Scientist: The target is the enamine deaminase RidA from Alphaproteobacteria: MLKAVNAPGTEWPGLSQGVVMKGSGVFVSTGHVGTDASGEPIVSSLEDQVVAVFENLKATLAAADLDYSHVARMTCFVSNFEPETLAAIRKVRANYWNQECPPSSVMVQAALYDPRLVLEAEVIAVVP

The starting binder is an antibody Fv: VH: EVQLVQSGAEVKKPGSSVKVSCKASGGTSSNYFISWVRQAPGQGLEWMGVIFIKSGSANYAQKFQGRVTITADESTSTAYMELSSLRSEDTAVYYCARDLPGVEVFVLGYWGQGTLVTVSS VL: NFMLTQPHSVSESPGKTVTISCTRSSGDLPFNPIQWYQQRPGSAPTTVIYEYTERASGVPDRFSGSIDSSSNSASLTISGLKTEDEADYYCQSEQFGVPYVVFGGGTKLTVL

A model of the two together, with the target as the first chain:
Amino acid sequence: MLKAVNAPGTEWPGLSQGVVMKGSGVFVSTGHVGTDASGEPIVSSLEDQVVAVFENLKATLAAADLDYSHVARMTCFVSNFEPETLAAIRKVRANYWNQECPPSSVMVQAALYDPRLVLEAEVIAVVP
Amino acid sequence: EVQLVQSGAEVKKPGSSVKVSCKASGGTSSNYFISWVRQAPGQGLEWMGVIFIKSGSANYAQKFQGRVTITADESTSTAYMELSSLRSEDTAVYYCARDLPGVEVFVLGYWGQGTLVTVSS
Amino acid sequence: NFMLTQPHSVSESPGKTVTISCTRSSGDLPFNPIQWYQQRPGSAPTTVIYEYTERASGVPDRFSGSIDSSSNSASLTISGLKTEDEADYYCQSEQFGVPYVVFGGGTKLTVL
């Protein structure tokens, strides 16, 4: 079970200032990047690469019998910290995030291990 | 579909107060904001403040701090804006607006029809 | 605290292209995006563009948004201008970390 917690006056659209997890355990993922099944970075478009990040994370969550409704926290490492890149990431992740209890969120600029990559993301989720 | 319906036009005297209601219908979530925006005749849009419906937590534009009170009744999906110590320059159309769901920025995605408040002696 | 500055008015002929600018006054962070609203006479505003470039549902693709981060500004571009595009256009942004909204002064678009 997830519960969004915001100090009064700090509420923000589409994210939570904090999330309390109550369950049998905690799942933590490794960083996920926008690669195809062969491990090759997707370069057809920014949006396609970002979708691949979230689909790769979705598969990892599913291996633990979880989905995005269990996600309490997402951390995004972004190589190109430009408004268009950040907008594309937010647009895509809105299709995955739980809008009733949005995760807590951080996005920061970072160099990624391949210069073709724009996003690496990791999650913390509750195990029911 | 989300709809916002506001209370009717009001005529007020200087020094009095007005309370405008905004009832939201449609949609599937209680995690939303209602902003209040006014527009004086021939003028632009002026943001007055916002409330998060679920918590009742409000934030106000500095110009209106101390004169405006925004409240909400989550059970009826209704927000209220009360403006006190009215002056003739407070004559305006007052809009409520709800944020666009699934977006991480303040987008005023749904607007009420507006409520004309006229302040005259 | 910041201001959004728009030209007071712009005009152009049907079928042409018009661009409306919006400049943020302080060097506040680039991550508080610009939204655009259209207001026809006698009506409430409607959303056209959000997050600098995203079209709201039902908005024709001849409406587009862009950003110039180096000048802390955004633009709304309307191509293939139609007489129904005659309206007031407002840009809007937010304060970082606080639920606080600011509108630009508005731009009257006349289609001649």

Where do they meet?

Colleague: Binder residues carry H: or L:, numbered sequentially along each chain, and target residues have no prefix. The heavy chain meets the loop from G9 to G14, along with R93 and E100. The light chain mostly covers the helix bearing P83, A87, R90 and K91. Every structure and outcome here is a computed prediction, with no binding measurements behind it.

Scientist: H:F106 rests against W12 and P13. What does H:F106E do?

Colleague: Predicted affinity is far lower, and no reliable binding pose emerges. A carboxylate probably pays heavily for shedding water beside these nonpolar rings.

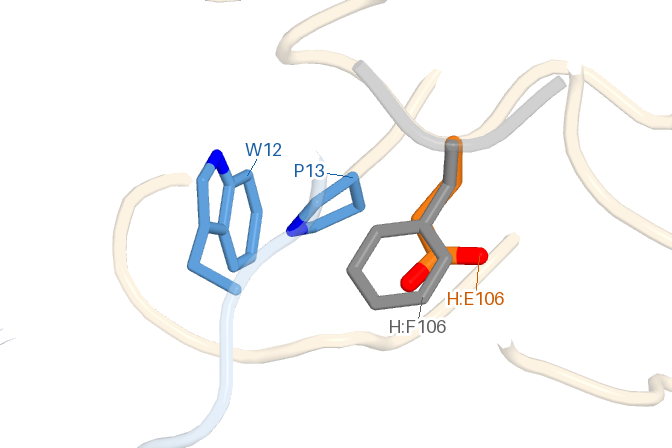
H:F106E with W12 and P13, showing the old side chain in gray, the new in orange and target residues in blue. Throughout, dashed lines are the polar contacts of just the one model drawn; the description keeps to bonds found in a majority of the models.

Scientist: What about H:G102Y, L:E54D and L:E94W? The original residues respectively graze A94 and Q99, form a salt bridge with K91, and contact W12.

Colleague: The variant is predicted to be damaging. The tyrosine meets Q99 and the tryptophan W12, but the shorter aspartate loses the salt bridge. That loss is a plausible cause, though no mutation is isolated.

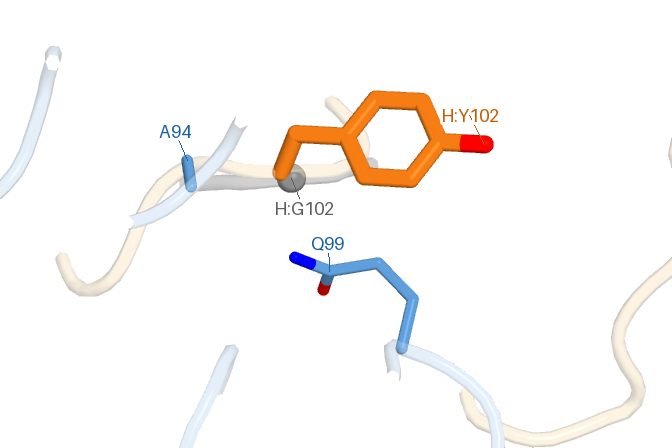
H:G102Y with A94 and Q99.

Scientist: H:V103 skims P13 and G14, while L:P99 brushes G9, E11 and W12. How do H:V103Q and L:P99M fare?

Colleague: Predicted affinity hardly moves, so the baseline stays. The methionine settles against G9, while the glutamine makes only glancing contacts. New heavy-chain hydrogen bonds to Q99 and E100 may offset packing lost elsewhere.

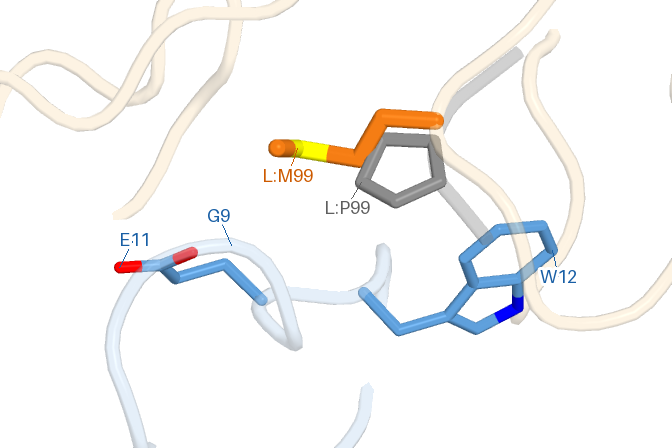
L:P99M with G9, E11 and W12.

Scientist: And H:S57D with H:G102E? The serine hydrogen-bonds to E11 and the G9 backbone, and the glycine lies near A94 and Q99.

Colleague: They are expected to reduce affinity. H:D57 loses both hydrogen bonds and puts a negative charge beside E11, which probably repels it. H:E102 adds no substantial contact.

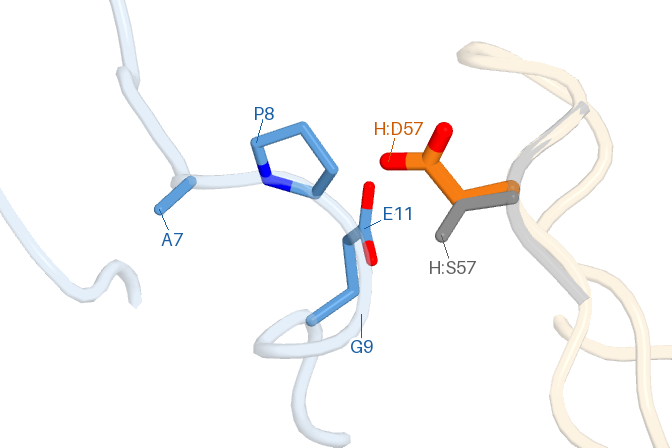
H:S57D with P8, G9 and E11.

Scientist: L:P33 just reaches R90, while L:E51 bridges to its charge and contacts A87. What happens with L:P33E and L:E51M?

Colleague: The pair is predicted to be tolerated, without displacing the baseline. L:E33 takes over the salt bridge, and L:M51 lies along A87, R90 and K91. R90 apparently accepts an acidic partner from either position.

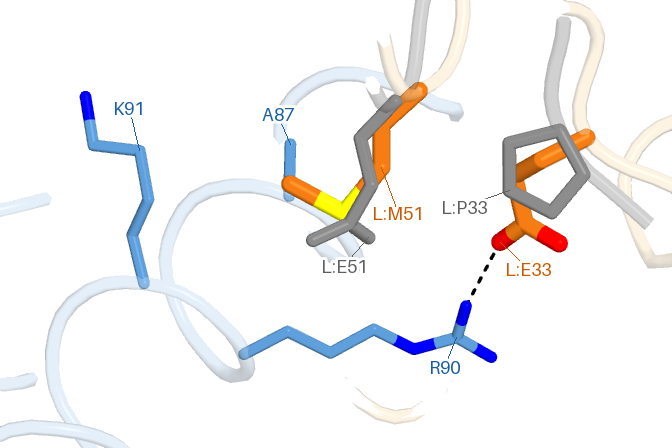
L:E51M and L:P33E with A87, R90 and K91.

Scientist: What of H:F106L with L:E94T? Both original residues contact W12, and the phenylalanine also meets P13.

Colleague: Predicted affinity is about the same, and neither is kept. The leucine holds only P13, while the threonine and now L:P99 contact W12. In this setting, a nonpolar side chain without a ring seems sufficient at H:106.

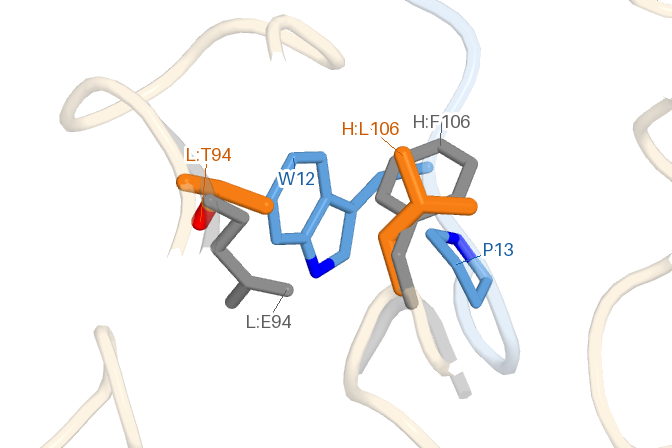
H:F106L and L:E94T with W12 and P13.

Scientist: Suppose L:E94T comes with L:G97M. The glutamate leans on W12, which the glycine scarcely reaches.

Colleague: Predicted affinity is higher, and this becomes the baseline. The methionine presses against W12 as the threonine draws away. Covering the indole with a flexible nonpolar chain plausibly helps, though the methionine is not assessed alone.

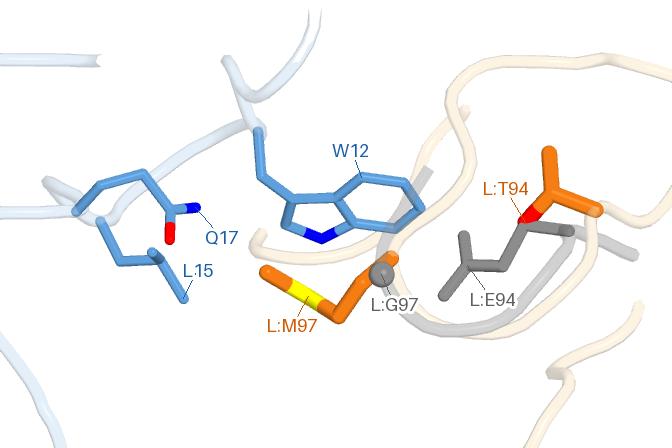
L:G97M and L:E94T with W12, L15 and Q17.

Scientist: How about H:T28E, H:F52I and H:F106Y? H:T28 grazes E100, H:F52 contacts E11, and H:F106 covers W12 and P13.

Colleague: Together they are predicted to be severely damaging. All three positions keep their partners, so the contacts don't explain it. Repulsion from E100 or losing the H:F52 ring might contribute.

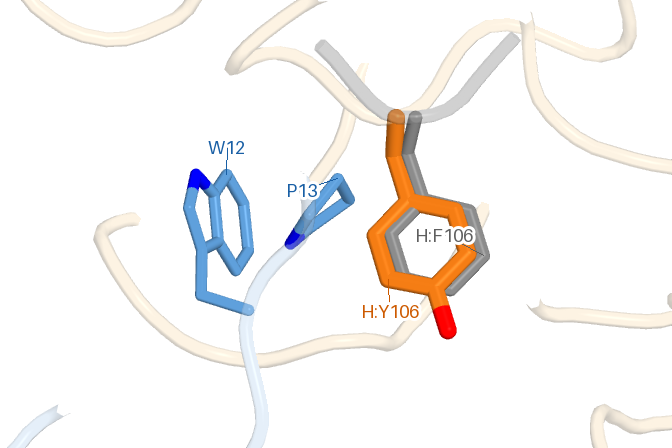
H:F106Y with W12 and P13.

Scientist: H:E104 has a salt bridge to R93, a backbone hydrogen bond to W12, and contacts with G14 and R90. L:F31 meets F81. What follows from H:E104W and L:F31Y?

Colleague: Lower predicted affinity. The tyrosine keeps F81. The tryptophan lies against G14, A94 and W97 but loses both polar interactions, suggesting that bulk cannot replace them.

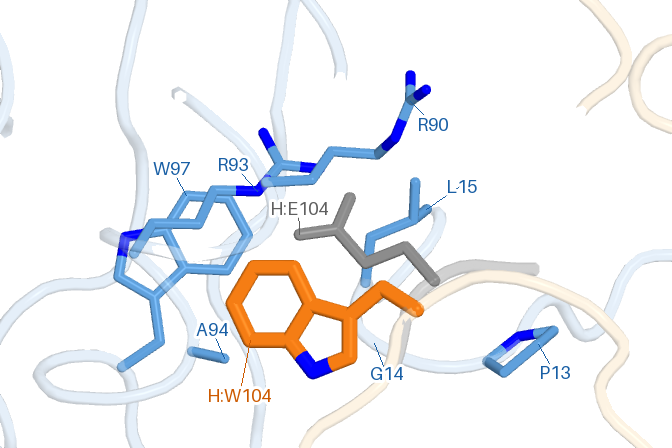
H:E104W with G14, R90, R93, A94 and W97.

Scientist: And H:N31Y with H:G102L? The asparagine hydrogen-bonds to the Q99 backbone, and the glycine skims A94 and Q99.

Colleague: This variant is expected to reduce affinity. The tyrosine hydrogen-bonds to N6, S16 and the L15 backbone, and the leucine nestles around A94 and W97. However, H:S30 loses its hydrogen bonds to E100 and H:K54 its salt bridge there, which may outweigh the gains.

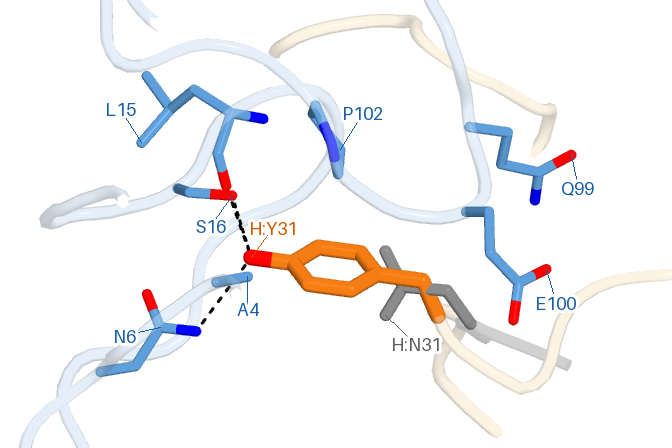
H:N31Y with N6, L15, S16, Q99 and E100.

Scientist: H:S29 and H:K54 both bond to E100, while H:V103 brushes P13 and G14. What do H:S29H, H:K54R and H:V103Q do?

Colleague: They are predicted to be damaging. Neither histidine nor arginine holds a lasting contact, and the glutamine stays peripheral. H:T28 and H:N31 pick up E100, apparently without compensating. Preserving a charge does not guarantee preserving its salt bridge.

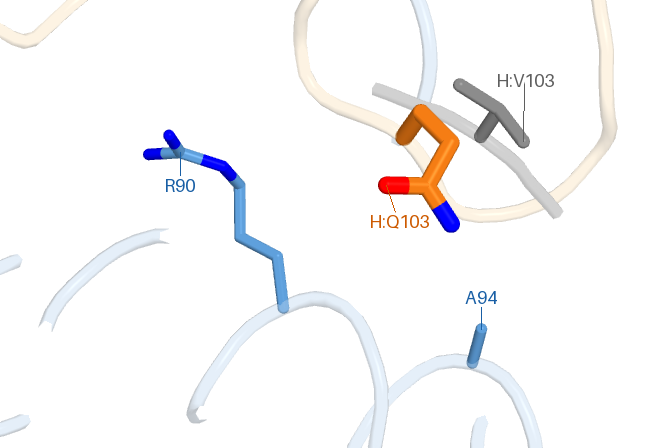
H:V103Q with R90 and A94.

Scientist: L:P30 sits against P83. What about L:P30A alone?

Colleague: It is predicted to be tolerated, leaving the baseline unchanged. Alanine still meets P83, so the proline ring seems dispensable.

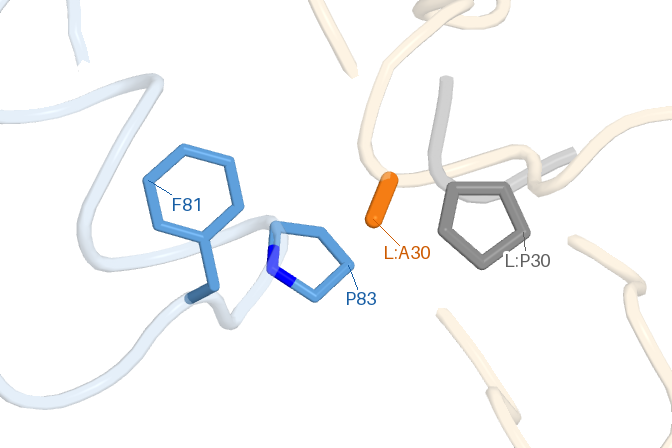
L:P30A with F81 and P83.

Scientist: And H:V105T, H:F106Y and L:P30A together? The valine grazes P13, the phenylalanine covers W12 and P13, and the proline meets P83.

Colleague: The combination is predicted to be advantageous, and all three enter the baseline. The tyrosine keeps both partners, the threonine lightly touches them, and the alanine's backbone gains a hydrogen bond to R90. That bond may help, but L:P30A alone is neutral, so its companions probably matter.

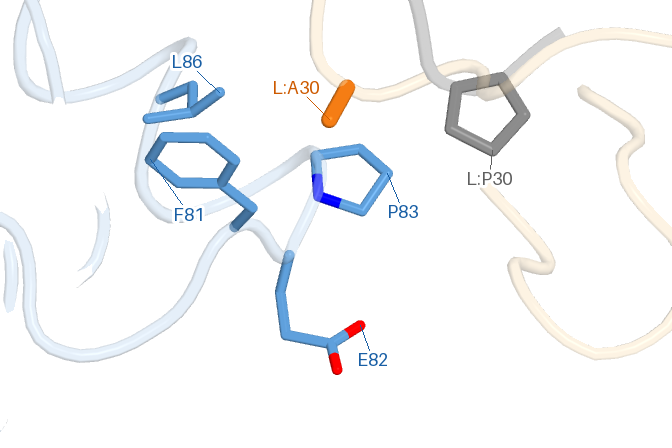
L:P30A with F81, E82, P83 and L86.

Scientist: L:Y52 lies against P83 and A87. How does L:Y52M fare?

Colleague: It is expected to enhance affinity and joins the baseline. The methionine has no persistent target contact, but L:P33 and L:E51 now press against R90. Removing the ring may let these neighbours settle closer to the helix.

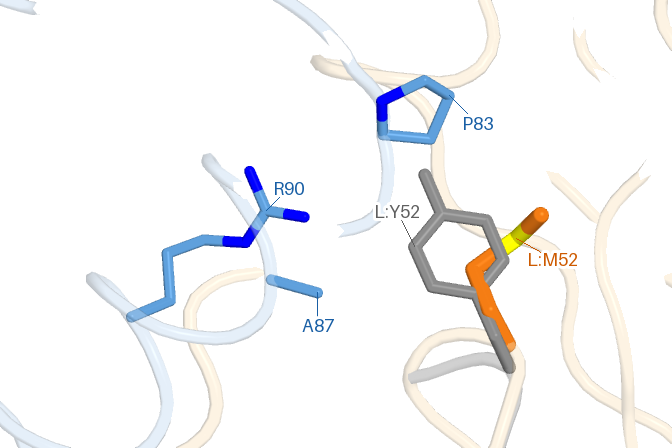
L:Y52M with P83, A87 and R90.

Scientist: H:T105 only brushes W12 and P13. What about H:T105L?

Colleague: Predicted affinity is lower. The leucine reaches R90, while H:F33 loses contact with E11 and W12. A side chain larger than valine or threonine may disturb the fit around that loop.

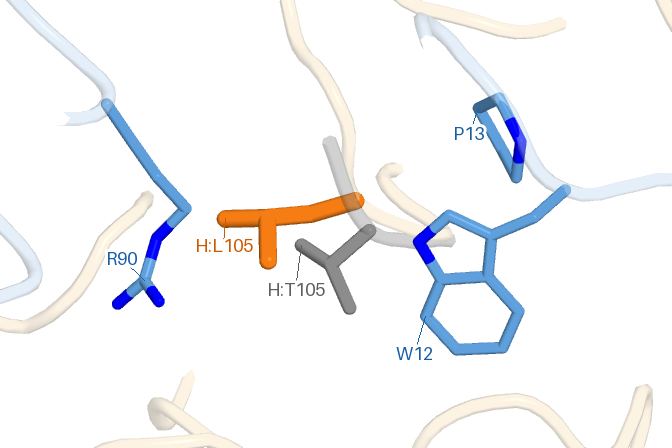
H:T105L with W12, P13 and R90.

Scientist: H:Y106 covers W12 and P13. What does the reversion H:Y106F do?

Colleague: Predicted affinity is essentially unchanged, and tyrosine stays. Phenylalanine keeps both contacts, suggesting that the hydroxyl matters little and that H:F106Y drives neither the earlier gain nor the earlier steep loss.

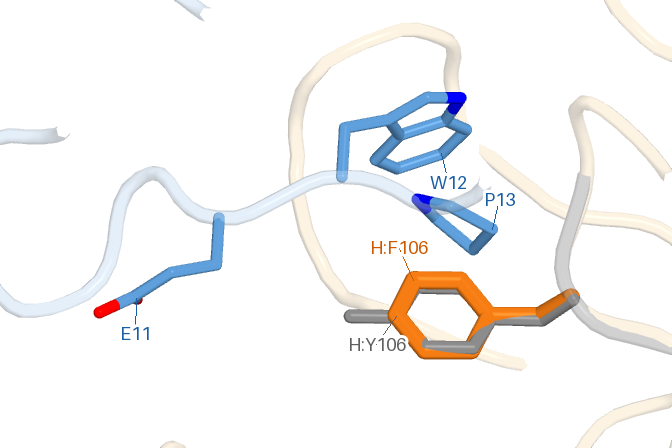
H:Y106F with E11, W12 and P13.

Scientist: Which design comes out best overall?

Colleague: The one carrying H:V105T, H:F106Y, L:P30A, L:Y52M, L:E94T and L:G97M, with a confidently modelled interface and far higher predicted affinity than the start: VH: EVQLVQSGAEVKKPGSSVKVSCKASGGTSSNYFISWVRQAPGQGLEWMGVIFIKSGSANYAQKFQGRVTITADESTSTAYMELSSLRSEDTAVYYCARDLPGVETYVLGYWGQGTLVTVSS VL: NFMLTQPHSVSESPGKTVTISCTRSSGDLAFNPIQWYQQRPGSAPTTVIYEMTERASGVPDRFSGSIDSSSNSASLTISGLKTEDEADYYCQSTQFMVPYVVFGGGTKLTVL

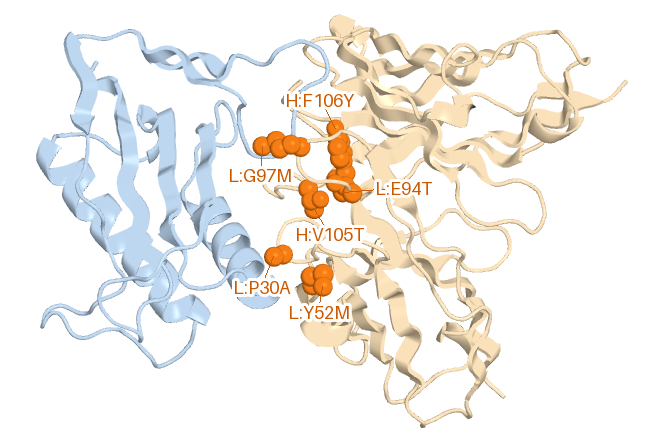
The final complex, with the target pale blue, the binder pale orange and mutated side chains as orange spheres.

Scientist: So what does this target want from a binder?

Colleague: The predictions favor nonpolar cover around W12 and P13, from H:F33, phenylalanine or tyrosine at H:106, and L:M97. They favor neutral hydrogen-bonding partners for E11 at H:S55 and H:S57, and for E100 at H:S29 and H:N31. The helix's basic residues pair with glutamates: R93 with H:E104, R90 with L:E51, and K91 with L:E54. Methionine is preferred to tyrosine at L:52, and threonine to leucine at H:105.

They argue most clearly against an acid at H:106. Less certainly, since those mutations come in groups, they discourage placing an acid beside E11, shortening L:E54, or trading the polar contacts at R93 and E100 for bulk.